# Mutating an antibody Fv against a PIN family toxin

The target is the PIN family toxin component of a toxin-antitoxin system from a Verrucomicrobiota bacterium.

Target sequence: MKRVVCDTNVILSGMLWNGAPRQVLARIEQGKHNLFTSRVLLEELDRVLRYSKFITIFGKAGLGRRDVLRWMVRNSTIVMAKPLDRPVVLADPSDDCVLACAVSASAEAVVSGDKHLLAIHSFRGIPILTTGRFLAVR

Starting Fv, numbered sequentially along each chain: VH: EVKLVESGGGLVKLGGSLKLSCAASGFTLSEYLTSWVRQTPEKRLELVAAIDPESGEKYYPDTVKGLFTISRDNAKNTLYLQMSRLKSEDTALYYCTRGDDSSIAEYGMAYWGQGTSVTVSS VL: DIVLTQSTSSLSASLGDRVTITCRASQDVDYELSWYQQRPDGTVKLLIYYSKILQSGVPSRFSGSGSGTDYSLTITNLEQEDIATYFCQQTADKSSPTFGGGTKLEIK

The two are predicted to dock like this:
Amino acid sequence: MKRVVCDTNVILSGMLWNGAPRQVLARIEQGKHNLFTSRVLLEELDRVLRYSKFITIFGKAGLGRRDVLRWMVRNSTIVMAKPLDRPVVLADPSDDCVLACAVSASAEAVVSGDKHLLAIHSFRGIPILTTGRFLAVR
Amino acid sequence: EVKLVESGGGLVKLGGSLKLSCAASGFTLSEYLTSWVRQTPEKRLELVAAIDPESGEKYYPDTVKGLFTISRDNAKNTLYLQMSRLKSEDTALYYCTRGDDSSIAEYGMAYWGQGTSVTVSS
Amino acid sequence: DIVLTQSTSSLSASLGDRVTITCRASQDVDYELSWYQQRPDGTVKLLIYYSKILQSGVPSRFSGSGSGTDYSLTITNLEQEDIATYFCQQTADKSSPTFGGGTKLEIK
Repeated sequence: MKRVVCDTNVILSGMLWNGAPRQVLARIEQGKHNLFTSRVLLEELDRVLRYSKFITIFGKAGLGRRDVLRWMVRNSTIVMAKPLDRPVVLADPSDDCVLACAVSASAEAVVSGDKHLLAIHSFRGIPILTTGRFLAVR
Repeated sequence: EVKLVESGGGLVKLGGSLKLSCAASGFTLSEYLTSWVRQTPEKRLELVAAIDPESGEKYYPDTVKGLFTISRDNAKNTLYLQMSRLKSEDTALYYCTRGDDSSIAEYGMAYWGQGTSVTVSS
Repeated sequence: DIVLTQSTSSLSASLGDRVTITCRASQDVDYELSWYQQRPDGTVKLLIYYSKILQSGVPSRFSGSGSGTDYSLTITNLEQEDIATYFCQQTADKSSPTFGGGTKLEIK
């Protein structure tokens, strides 16, 4: 799975904690996967990083919001994501941006911890995997 | 529609003072990063003042620190630049700028006014 | 202060060409670099921020690249409306963001 998209929670967890999300980010840094993102997904990441709880958590880790955004810019390819024709994730419409990015990037996997995305299982031939399932593939 | 309209430029003598205004419309001034940028006759761009929307912290380059003051009047939705002890090097076209609607792009100056000209003469 | 050098001050090209404008920083700016277009009438437009993120409404024929101290703006399929001066800006030092000297693009 060379071409991948990660949801916001995978990025945040991987930057903060040891575990499967961290291992996903490490494989991306090593060049084993090409991470794709979009302007809309970067805007969501920035918005979440401005929450007071994340400011506090990242501050304790010695990181700022700009460090996370710089990591994304350094380690990803930015695509022009076309909006989906119709809403797909009715319970959380913001997750449609992850799917739109994955389709526009011709992604081979979406890596997510979001139960609404995971409940889809696959979208237009693109599997939606937990970090653990993703790491177990090859 | 976001608009920024500068005024208050003109001819001023060496050592003089001048206050520039930037009337903002289509947005609330205090919610965005706002700045003054000048373009010299040599076409060089230089930030001369900025004000952070959340903290109200003001930023100045060393070249104008202690000489220029950025301020805003939230009731009038107007940004100001007070300039003192003007030098020939301060001759420029002065732009008012605002950060982008998107918070990630706010470090960029997405909106610019038309500029107001300041000429410092001996 | 971080000095930005645009080594080419003026550049001529033909319609449909691909052009590349460079910007070198005196120290690592870690992708905190933006590109602006100033048209002949003086209007200024943000094109790219964070080195490679396209601003909303900017045509996809514009792109940005680079890392560390070396950055580039590329324009493909050059059009008449692209006659402008292009400036880079670093925001790595938020207390003293600086601009490059500009590159004037003309269509021959």

All structures and binding effects here come from computation, not from measurement.

Round 1. Q: Which way does light-chain Lys52→Met shift affinity for the target? A: Sharply downward, in the prediction. Lys52 hydrogen-bonds to the target's backbone at Val73 and Ser76 and rests against Val73 and Ile78. With methionine, no reliable bound structure emerges. Methionine has similar reach but no amino group, so those hydrogen bonds probably matter. The starting design remains the baseline.

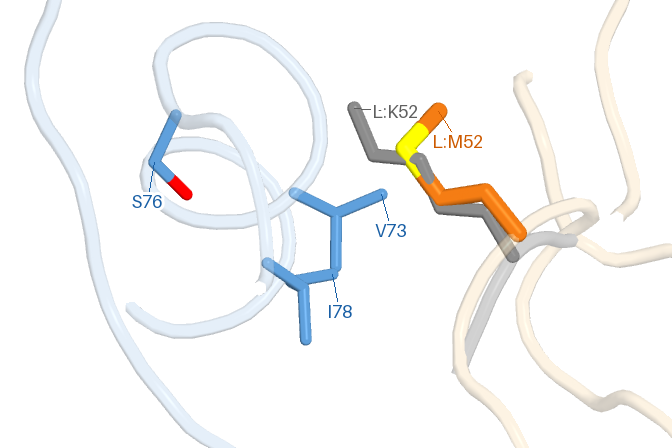
Light-chain Lys52→Met, with the old side chain in gray, the new one in orange, and target Val73, Ser76 and Ile78 in blue. Only one of the repeated predictions is pictured each time, with dashes for its possible hydrogen bonds; some don't hold up in repeat predictions, and the text doesn't count them.

Round 2. Q: Could heavy-chain Ser103→Tyr cost the binder some of its grip? A: Yes, the predicted grip loosens, and serine stays. Both side chains lie against target Arg50, but only serine hydrogen-bonds to target Asp46. Tyrosine's ring likely carries its hydroxyl too far out to make that bond.

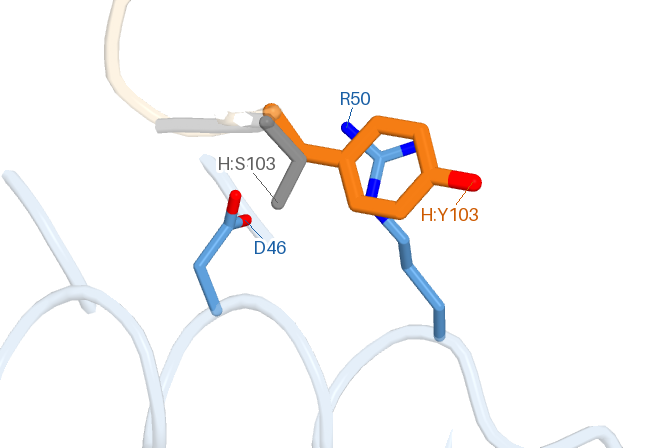
Heavy-chain Ser103→Tyr beside target Asp46 and Arg50.

Round 3. Q: Does heavy-chain Tyr107→Ile strengthen or weaken the complex? A: It is predicted to do neither, and is not kept. The tyrosine only grazes target Arg66, and isoleucine makes no consistent contact, so there seems to be little to lose here.

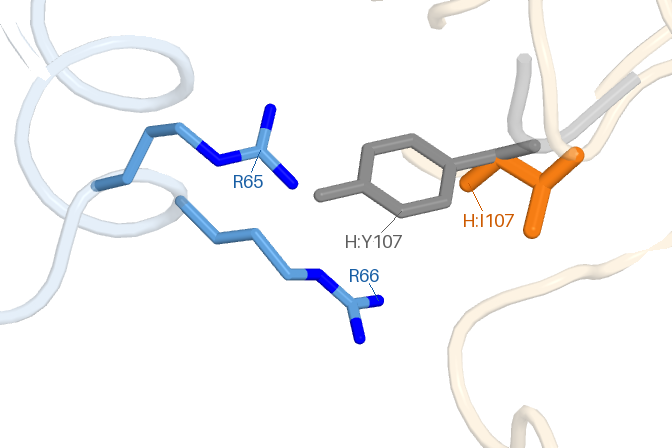
Heavy-chain Tyr107→Ile with target Arg65 and Arg66.

Round 4. Q: Is light-chain Leu54→Val enhancing, neutral or detrimental for affinity? A: Neutral, as computed, so the baseline stands. Leucine and valine both just brush target Arg39. As in the previous round, light-chain Glu32 stops packing against target Arg70 at no apparent cost.

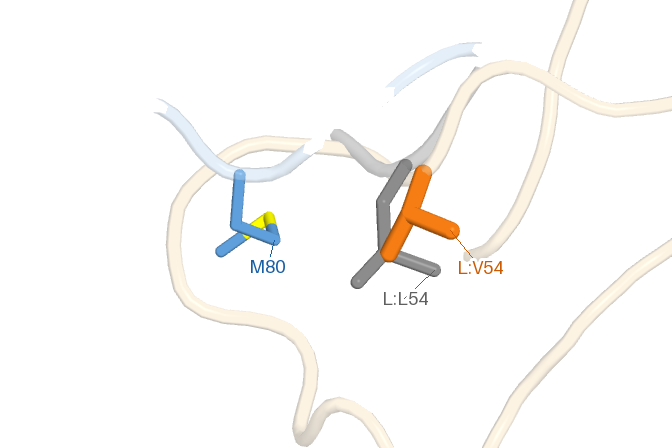
Light-chain Leu54→Val with target Met80.

Round 5. Q: Does light-chain Tyr31→Lys improve binding, or is it a liability? A: It is predicted to be a serious liability, and is dropped. Tyr31 lies against target Val73 and Arg74, whereas the lysine variant cannot be placed with confidence. A plausible cause is the added positive charge beside a target helix already rich in arginine.

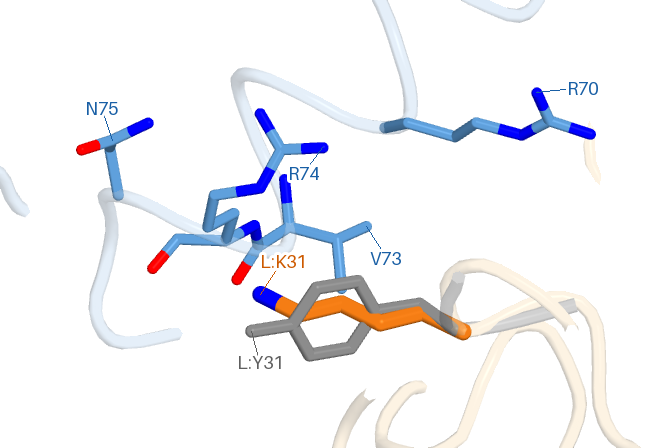
Light-chain Tyr31→Lys, overlaid on the earlier design's pose, with target Arg70, Val73, Arg74 and Asn75.

Round 6. Q: Is the light-chain Tyr31→Met version a better binder than the baseline? A: Yes, it is predicted to bind better, and it becomes the baseline. Methionine covers the same target residues, Val73 and Arg74, and its flexible, nonpolar chain may fit them more comfortably than a ring. Elsewhere, light-chain Asp30 loses its salt bridge to target Arg70, while light-chain Lys94 no longer holds its positive charge close to target Arg66, which may also help.

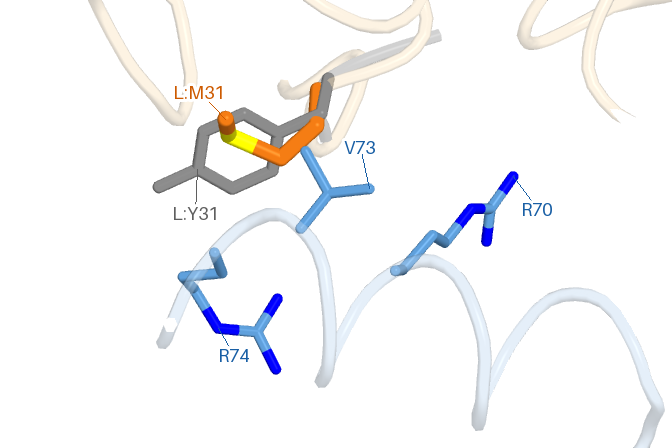
Light-chain Tyr31→Met with target Arg70, Val73 and Arg74.

Round 7. Q: In which direction does light-chain Asp30→Glu + Ser56→Glu + Thr91→Gln move affinity? A: Neither; predicted affinity is about the same, and the set is not kept. Glu30 repeats aspartate's contacts with target Arg70 and Arg74. Glu56 turns a faint touch on target Arg39 into a salt bridge, but position 91 loses its backbone hydrogen bond to target Arg66, and the charge of light-chain Lys94 returns to that arginine's side. Gains and losses may cancel, though this round cannot separate them.

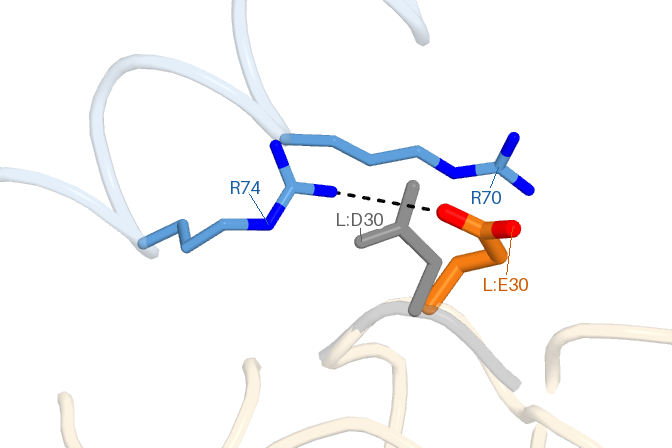
Light-chain Asp30→Glu with target Arg70 and Arg74.

Round 8. Q: Might light-chain Glu32→Tyr loosen the binder's hold? A: Yes, the modelled hold loosens greatly, so glutamate stays. Glu32 forms salt bridges with target Arg66 and Arg70, while tyrosine only hydrogen-bonds to and leans on Arg66. Other contacts rearrange, including a new salt bridge from heavy-chain Glu106 to target Arg65, but they apparently cannot replace a negative charge between Arg66 and Arg70.

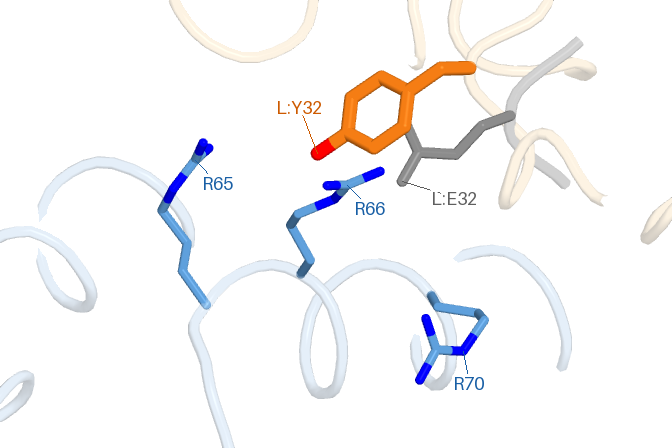
Light-chain Glu32→Tyr with target Arg65, Arg66 and Arg70.

Round 9. Q: Is the complex stronger or weaker with light-chain Thr91→Asp? A: Far weaker, by prediction, and the baseline is unchanged. Thr91 hydrogen-bonds to target Arg66 through its backbone, and the aspartate variant yields no trustworthy pose. An acid near an arginine looks attractive on paper, and the contacts do not explain this result.

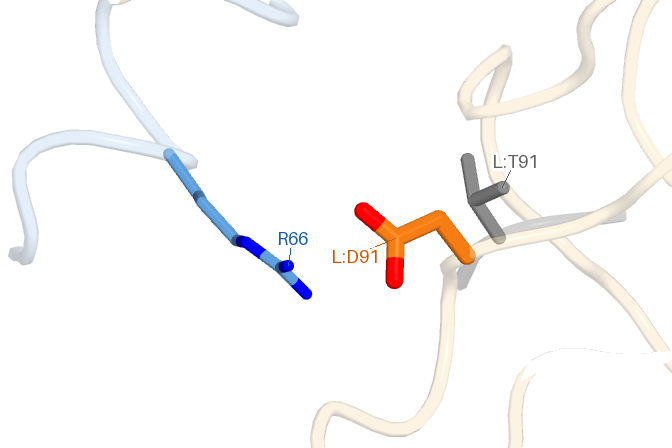
Light-chain Thr91→Asp with target Arg66.

Round 10. Q: How does heavy-chain Ile104→Val classify: enhancing, neutral or detrimental? A: Neutral for predicted affinity, and isoleucine is retained. Ile104 sits against target Leu42, Glu43, Asp46 and Leu69, while the shorter valine reaches only Glu43 and Asp46. New contacts may compensate: light-chain Asp30 regains its salt bridge to target Arg70, and light-chain Ile53 meets target Arg39.

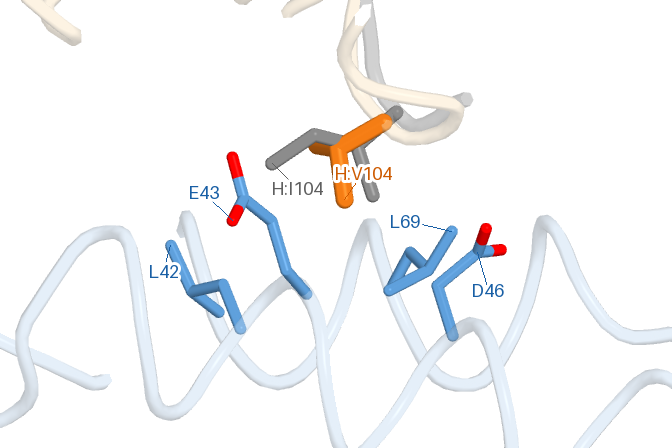
Heavy-chain Ile104→Val with target Leu42, Glu43, Asp46 and Leu69.

Round 11. Q: Is light-chain Ile53→Phe an improvement or a liability? A: A major liability for computed binding, so it is discarded. Ile53 nestles against target Ile78, and with phenylalanine no dependable complex is found. Both are hydrophobic, which suggests that the trouble is the ring's size or shape.

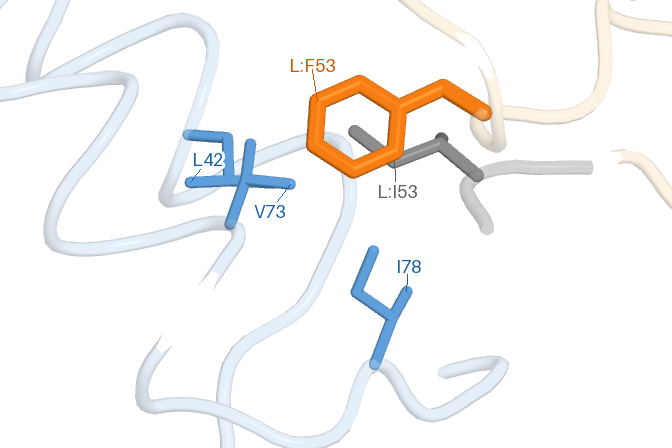
Light-chain Ile53→Phe with target Leu42, Val73 and Ile78.

Round 12. Q: Does light-chain Asp30→His make a better binder than the baseline? A: Yes, predicted binding improves, and the mutation is carried forward. Histidine still rests on target Arg70 but gives up the salt bridge to Arg74. Meanwhile, light-chain Tyr50 gains packing against target Arg70, and the backbone of light-chain Ala92 hydrogen-bonds to target Arg66. The benefit may come from these neighbouring loops settling against the helix.

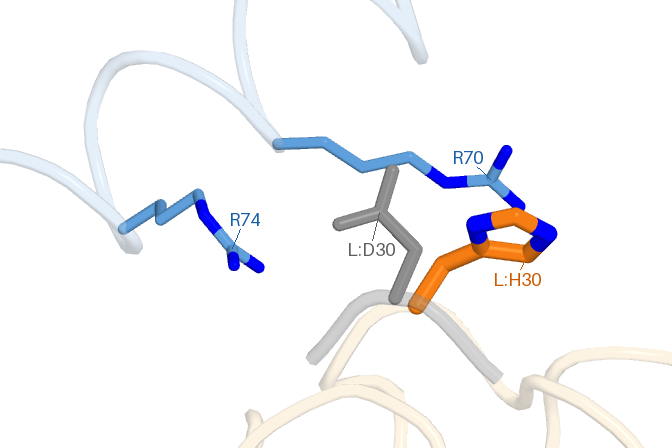
Light-chain Asp30→His with target Arg70 and Arg74.

Round 13. Q: Which way does affinity go with heavy-chain Glu54→Gln + light-chain Leu54→Trp + light-chain Thr91→Glu? A: Upward, as modelled, and all three join the baseline. Where leucine only skimmed target Arg39 and Met80, tryptophan lies across Ile78, Val79 and Met80. Heavy-chain position 54 has no stable contact before or after, and light-chain position 91 only grazes target Arg66 in either form. In addition, light-chain Ser60 meets target Met80, and the backbone of heavy-chain Ser103 hydrogen-bonds to target Arg65. The added hydrophobic packing is a plausible contributor, but no mutation here is tested alone.

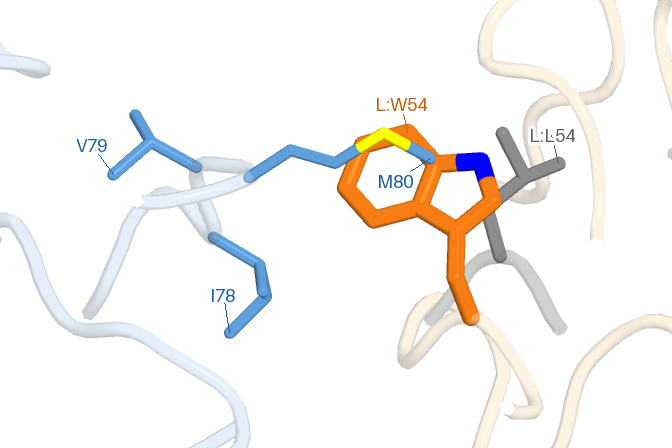
Light-chain Leu54→Trp with target Ile78, Val79 and Met80.

Round 14. Q: Could heavy-chain Ile104→Asn + light-chain Glu32→Trp + light-chain Tyr50→Lys cost the binder grip? A: Yes, the predicted grip falls steeply, and none is kept. In the baseline, Ile104 contacts target Leu42, Glu43 and Asp46, and Glu32 pairs with target Arg66 and Arg70. Tyr50 covers target Leu69, Arg70 and Val73 and hydrogen-bonds to the Arg70 backbone. The variant has no convincing bound arrangement. Removing an acid and adding a base beside these arginines probably hurts, but the blame cannot be assigned to one mutation.

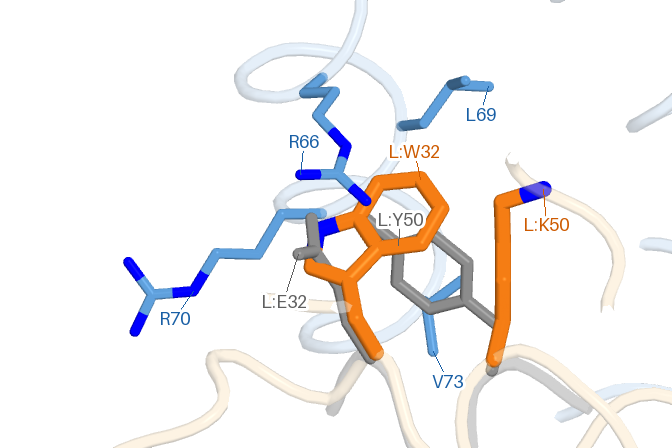
Light-chain Glu32→Trp + Tyr50→Lys with target Arg66, Leu69, Arg70 and Val73.

Round 15. Q: Does heavy-chain Ile104→Arg strengthen or weaken the complex? A: It weakens the modelled complex, so isoleucine stays. Arginine trades packing on target Leu42, Glu43 and Asp46 for a salt bridge to Asp46, and presses against the similarly charged target Arg50. Target Arg39 also loses its salt bridge to heavy-chain Asp100 and its hydrogen bond to light-chain Tyr49. These costs seem to outweigh the gains, which include a salt bridge from heavy-chain Glu106 to target Arg65.

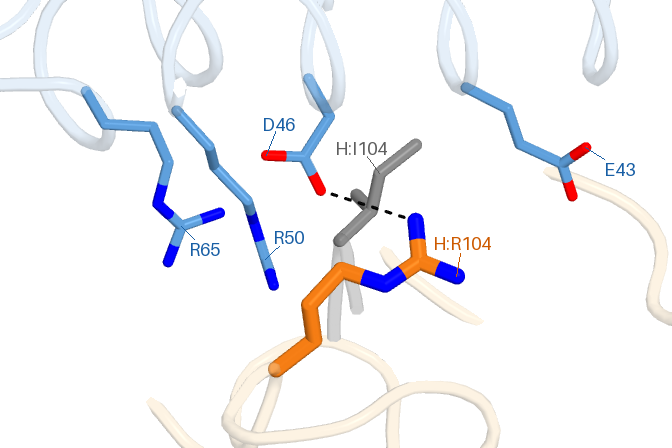
Heavy-chain Ile104→Arg, with the old binder overlaid on the new pose, beside target Glu43, Asp46, Arg50 and Arg65.

The best design is the one from round 13, predicted to bind far better than the start and modelled with a confident interface. It carries heavy-chain Glu54→Gln and light-chain Asp30→His + Tyr31→Met + Leu54→Trp + Thr91→Glu.

Final sequence: VH: EVKLVESGGGLVKLGGSLKLSCAASGFTLSEYLTSWVRQTPEKRLELVAAIDPQSGEKYYPDTVKGLFTISRDNAKNTLYLQMSRLKSEDTALYYCTRGDDSSIAEYGMAYWGQGTSVTVSS VL: DIVLTQSTSSLSASLGDRVTITCRASQDVHMELSWYQQRPDGTVKLLIYYSKIWQSGVPSRFSGSGSGTDYSLTITNLEQEDIATYFCQQEADKSSPTFGGGTKLEIK

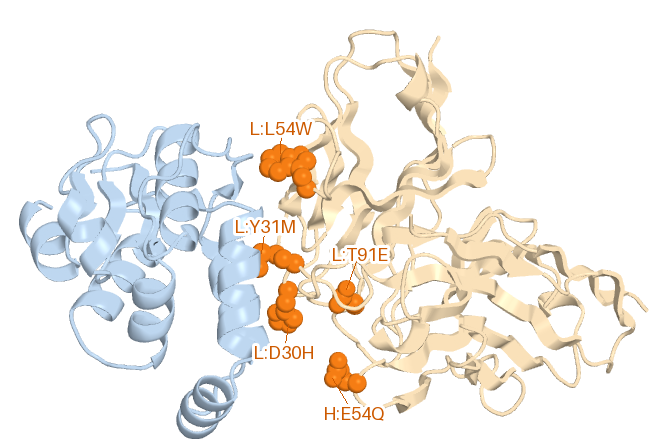
The final complex, with the target in pale blue, the binder in pale orange and the side chains that differ from the start as orange spheres.

So what does this target want? Along its arginine-rich helix, from Arg65 to Arg74, the predictions favor a well-placed acid among uncharged packing residues. On the light chain, that means Glu32 for salt bridges, with His30, Met31 and Tyr50 lying against the helix. Toward the target's strand, they favor light-chain Lys52 for hydrogen bonds to the backbone and a compact aliphatic residue at light-chain 53. Light-chain Trp54 covers target Ile78 to Met80, though its benefit is seen only in combination.

On the heavy chain, the predictions favor Asp100 opposite target Arg39, a small hydrogen-bonding serine at 103 facing target Asp46, and isoleucine or valine at 104.

They argue against positive charge at light-chain 31 or heavy-chain 104, aromatic rings at light-chain 32 and 53 or heavy-chain 103, methionine at light-chain 52, and aspartate at light-chain 91. A new salt bridge does not by itself promise better predicted binding, so weigh it against the contacts it displaces.